User: Which surface does this minibinder cover on the RNase NYN domain of MJ1085, an uncharacterized Methanocaldococcus jannaschii protein?

Target: RRIVIIDAISVLNNMHNLSPNSIENLIKKIKNAGFKNIITVMDTVTYYKIKGKDICRFLANECNIKVSKSKDEAYKLIIEYIKNFGALVISNASFKDYIIKDSKLFYKDIKEYIIPFIVENGE

Starting binder: MAKIKEVDESKLSPSARKALRAFVKKHSSSGNRLALFLVKKGGKLHVYLYFKNGKIFSLDPKSN

Backbone model:
Amino acid sequence: RRIVIIDAISVLNNMHNLSPNSIENLIKKIKNAGFKNIITVMDTVTYYKIKGKDICRFLANECNIKVSKSKDEAYKLIIEYIKNFGALVISNASFKDYIIKDSKLFYKDIKEYIIPFIVENGE
Amino acid sequence: MAKIKEVDESKLSPSARKALRAFVKKHSSSGNRLALFLVKKGGKLHVYLYFKNGKIFSLDPKSN
């Protein structure tokens, strides 16, 4: 069963103009598409921005939350999920600084698992 | 209704289609296989999967 990782650092920073309901709707739609194993990864700074809010409670109830000490550790954890489990990652991060530099083929392989996103306001 | 439904690019608004094409052009050499397009319209979030082969799928919220 495929793991889907949501890079909450990237997603929350890029969706700040969207209501909290938009993120909940995204997760519901991902689940309805058959991706039931969702892990939301963030750093401590991002976690404290949402702590005590409805979105944090939603994430805790509907997926796994992984809070890393720093952004660097969060992105290293995401790389390990890709390497070890073939996880798909919703993120606009490049991950360039977190990949072994002597393996050009490895960096290309990582990008196949990364799903960039854009947000368009059609109002 | 089905969990994933293929849609034609014409179903996107002109501005969303322009943004999609610019995004695809930017990422065409990158190695990413698919992208998400999140369109907020009328208080609803529309979520599309764009595949490198040009196919677009809607993650339709219809549960009725």

Expert: It covers an exposed strand edge and the neighboring helical face. The binder's first strand forms backbone hydrogen bonds along target P116 to G122, while its second lies against target L26 and K29. All structures and outcomes here are computed, with each effect drawn from comparing predicted interfaces rather than from measurement.

User: What comes of the first step, binder swaps F37M, L38I and K40R?

Expert: Together they are computed to be slightly favorable and give the new working design. All sit in the first strand and keep their contacts: position 37 with target I118, 38 with target M15, L26 and V119, and 40 with target L18. The arginine adds a hydrogen bond to target S19, which may help, though no swap is isolated.

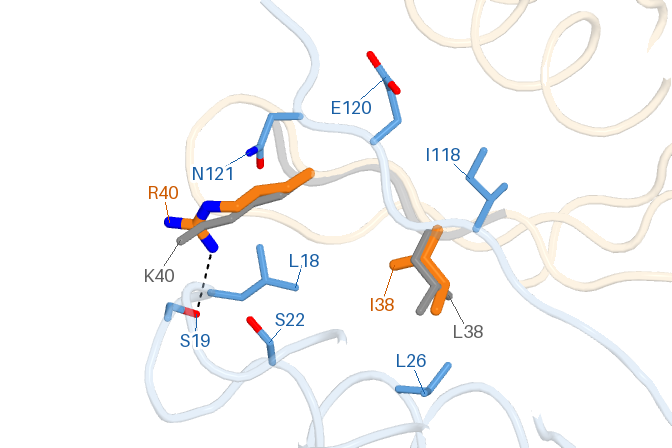
L38I and K40R near target L18, S19, L26 and I118, with old side chains gray, new ones orange and target residues blue. The close-ups each come from a single predicted structure, whose polar contacts are dashed; the text goes by what most predictions agree on, which may be fewer bonds.

User: What about M37P, R40K and N53T?

Expert: This set is computed to be strongly unfavorable and is dropped. Binder M37 and R40 meet the target beforehand, unlike loop residue N53; afterward the binder cannot be placed reliably. Proline is the likeliest cause, since it lacks a backbone NH and could distort the pairing strand.

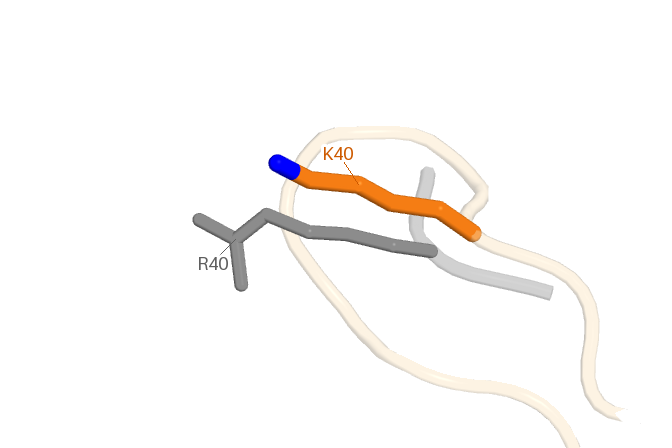
R40K, with the old binder overlaid on the new pose and no target residue near enough to draw.

User: And K3Y?

Expert: The prediction is neutral, so lysine stays. In this loop, tyrosine reaches target A33 as well as N32, but the broader contact brings no gain.

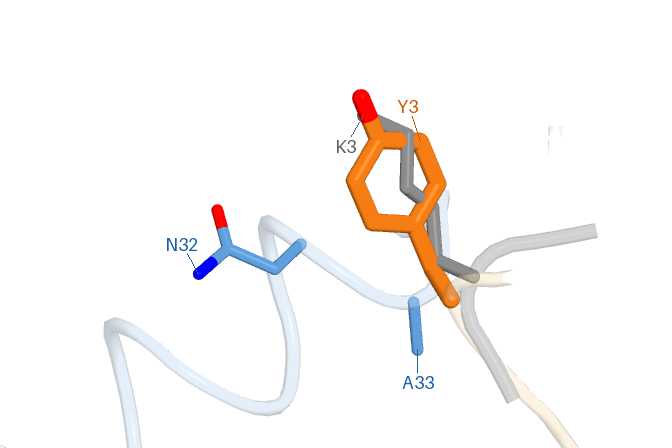
K3Y beside target N32 and A33.

User: How do S29K and L34Q fare?

Expert: They are computed to make no real difference and are left behind. Binder position 29, in the helix, has no stable contact either way. On the first strand, glutamine rests against target I115 as leucine does, suggesting this spot tolerates a polar tip.

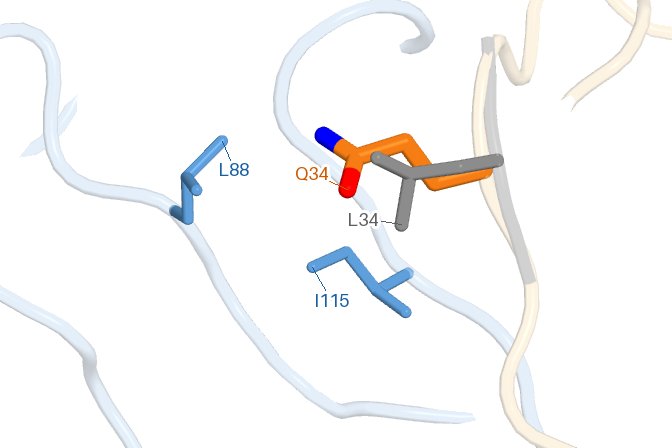
L34Q with target L88 and I115.

User: What does L36Y do?

Expert: It is computed to be highly unfavorable, and leucine remains. That leucine nestles against target I90 and F117 while its backbone pairs with target P116 and I118. With tyrosine, no dependable arrangement emerges, plausibly because a larger ring and a hydroxyl fit poorly in this hydrophobic site.

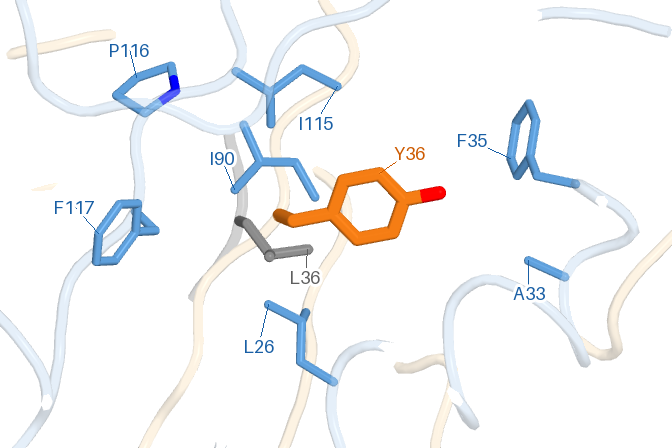
L36Y among target L26, I90, P116 and F117.

User: And K3V?

Expert: The computed result is level, so the swap is not kept. Lysine lies against target N32, whereas the shorter valine only grazes target N32 and A33, suggesting that contact matters little.

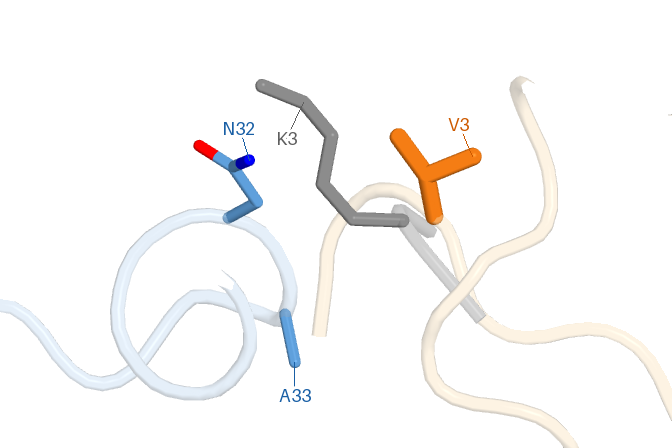
K3V next to target N32 and A33.

User: What happens with I4M?

Expert: This swap is computed to be mildly favorable and joins the working design. Both loop side chains meet target A33, and binder L59 gains contact with target K29. Flexible methionine may settle more easily, but the contacts leave the cause unclear.

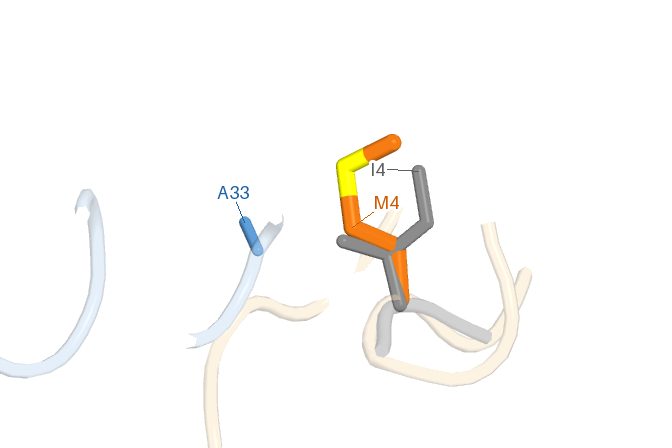
I4M beside target A33.

User: How about S15Q, R40V and L45Y?

Expert: The combination is computed to be sharply unfavorable and is discarded. Beforehand, binder helix residue S15 skims target E120 and G122, binder R40 pairs with them through its backbone, and second-strand L45 lies against target S22, N25 and L26. Afterward the placement is uncertain. Tyrosine might crowd the target helix, or valine might lose arginine's reach to target L18; the effects cannot be separated.

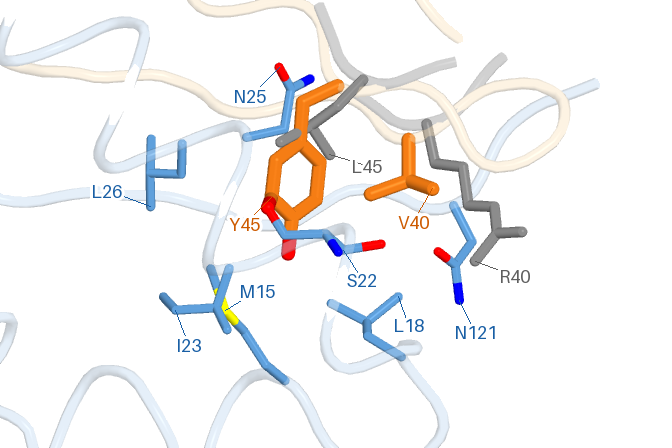
L45Y and R40V with target L18, S22, N25, L26 and N121.

User: And H27M?

Expert: It is computed to be slightly favorable and carries forward. In the binder helix, histidine touches target P116, while methionine has no lasting target contact. Elsewhere, binder L36 regains target I115 and the binder L45 backbone hydrogen-bonds to target K29, though binder K3 leaves target N32. Any benefit therefore seems indirect.

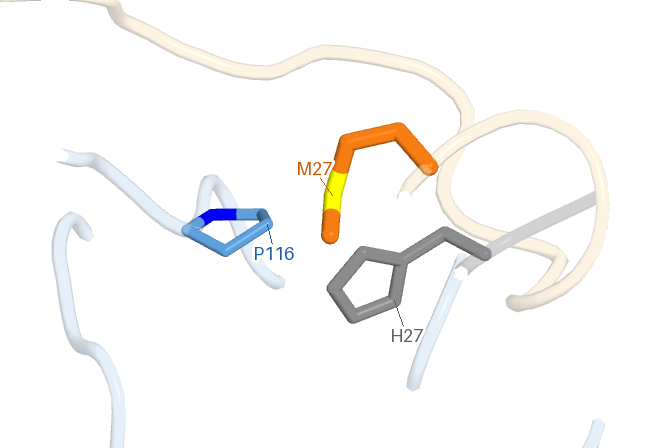
H27M near target P116.

User: What follows from L34Q with A35V?

Expert: The pair is computed to be modestly favorable, and both enter the working design. Glutamine keeps the contact with target I115. Where alanine only brushes target I115 and P116, valine sits against target P116 and I118. Being hydrophobic and suited to strands, valine is the likelier contributor, although it is not tried alone.

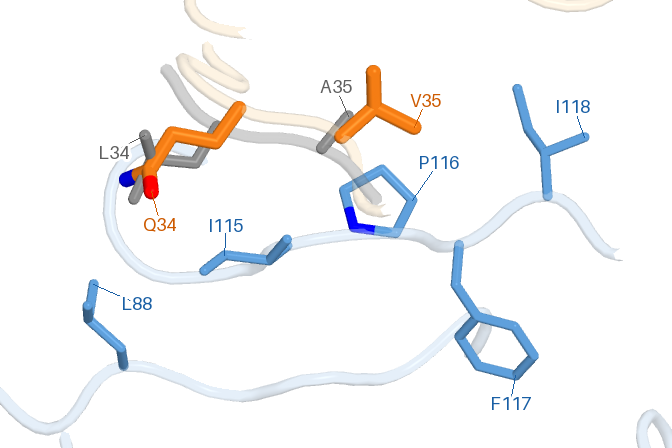
L34Q and A35V along target I115, P116, F117 and I118.

User: What about V47Y?

Expert: The outcome is computed to be neutral, and valine stays. On the second strand, tyrosine retains target L26 and K29, adds target N25 and hydrogen-bonds to the backbone of target S22. Binder I38 meanwhile loses target L26 and F117, possibly cancelling the gain.

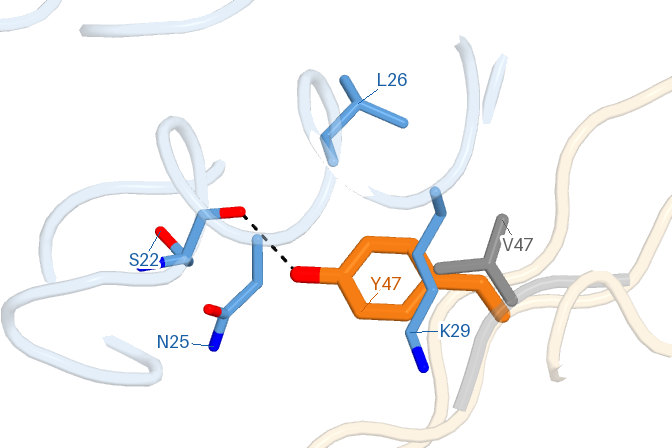
V47Y with target S22, N25, L26 and K29.

User: And K3R plus A16E?

Expert: Little changes in the prediction, so neither is adopted. Arginine trades lysine's contact with target A33 for a light touch on target N32 and A33. Binder helix position 16 shifts from grazing target E120 to grazing G122, remaining peripheral.

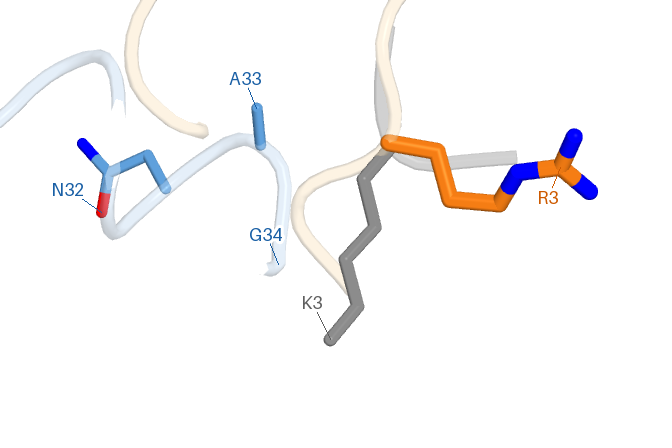
K3R near target N32, A33 and G34.

User: How do K3R, D8S and N32K turn out?

Expert: These loop swaps are computed to be about even and are set aside. Arginine only skims target N32, and binder position 8 has no steady partner either way. Binder N32 hydrogen-bonds to the backbone of target K111 and I114; lysine loses those bonds but leans on target I114 and P116. A new hydrogen bond from binder S13 to target E120 may compensate.

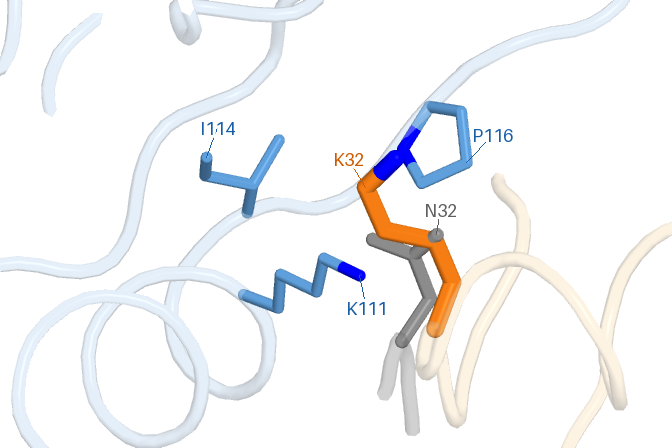
N32K with target K111, I114 and P116.

User: What about K3R with S29K?

Expert: This step is also computed to be neutral, leaving the working design unchanged. Arginine adds target N32 to the A33 contact, while binder position 29 still finds no consistent partner.

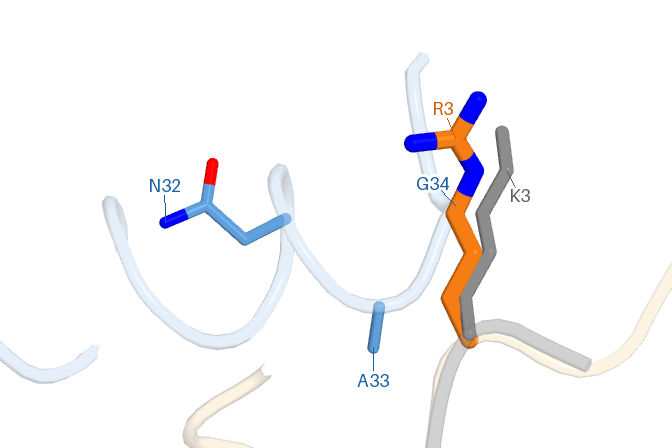
K3R alongside target N32, A33 and G34.

User: Which design is best overall?

Expert: The one carrying I4M, H27M, L34Q, A35V, F37M, L38I and K40R. Its small gains add up to a design computed to be far more favorable than the start, with moderate confidence in the predicted interface.

Final binder: MAKMKEVDESKLSPSARKALRAFVKKMSSSGNRQVLMIVRKGGKLHVYLYFKNGKIFSLDPKSN

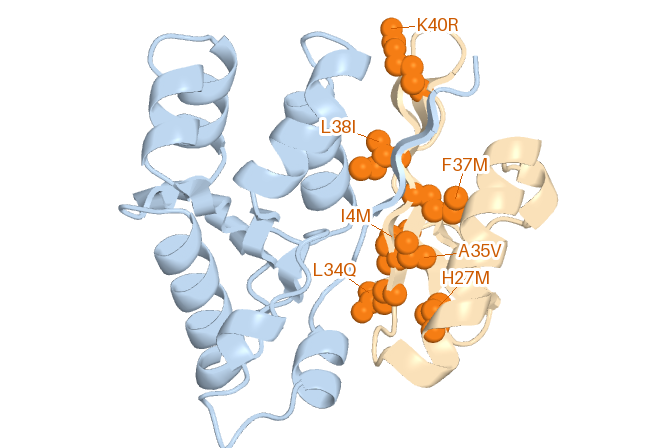
The final complex, with the target pale blue, the binder pale orange and side chains that differ from the start as orange spheres.

User: So what does this target want from a binder?

Expert: The predictions favor a strand whose positions 36, 38 and 40 pair with the backbone of target P116 to G122. Hydrophobic side chains flank that pairing: leucine at 36 against target I90 and F117, isoleucine at 38 against target M15 and L26, and binder V35 and F23 over target P116 and I118. Aliphatic residues at binder 45 and 47 cover the target helix, though 47 tolerates tyrosine. At the rim, binder R33 and D60 form salt bridges with target E112 and K29, respectively.

The predictions argue against tyrosine at binder 36 and, less certainly because those swaps come in groups, proline at 37, valine at 40 and tyrosine at 45. Varying binder position 3 brings no computed gain.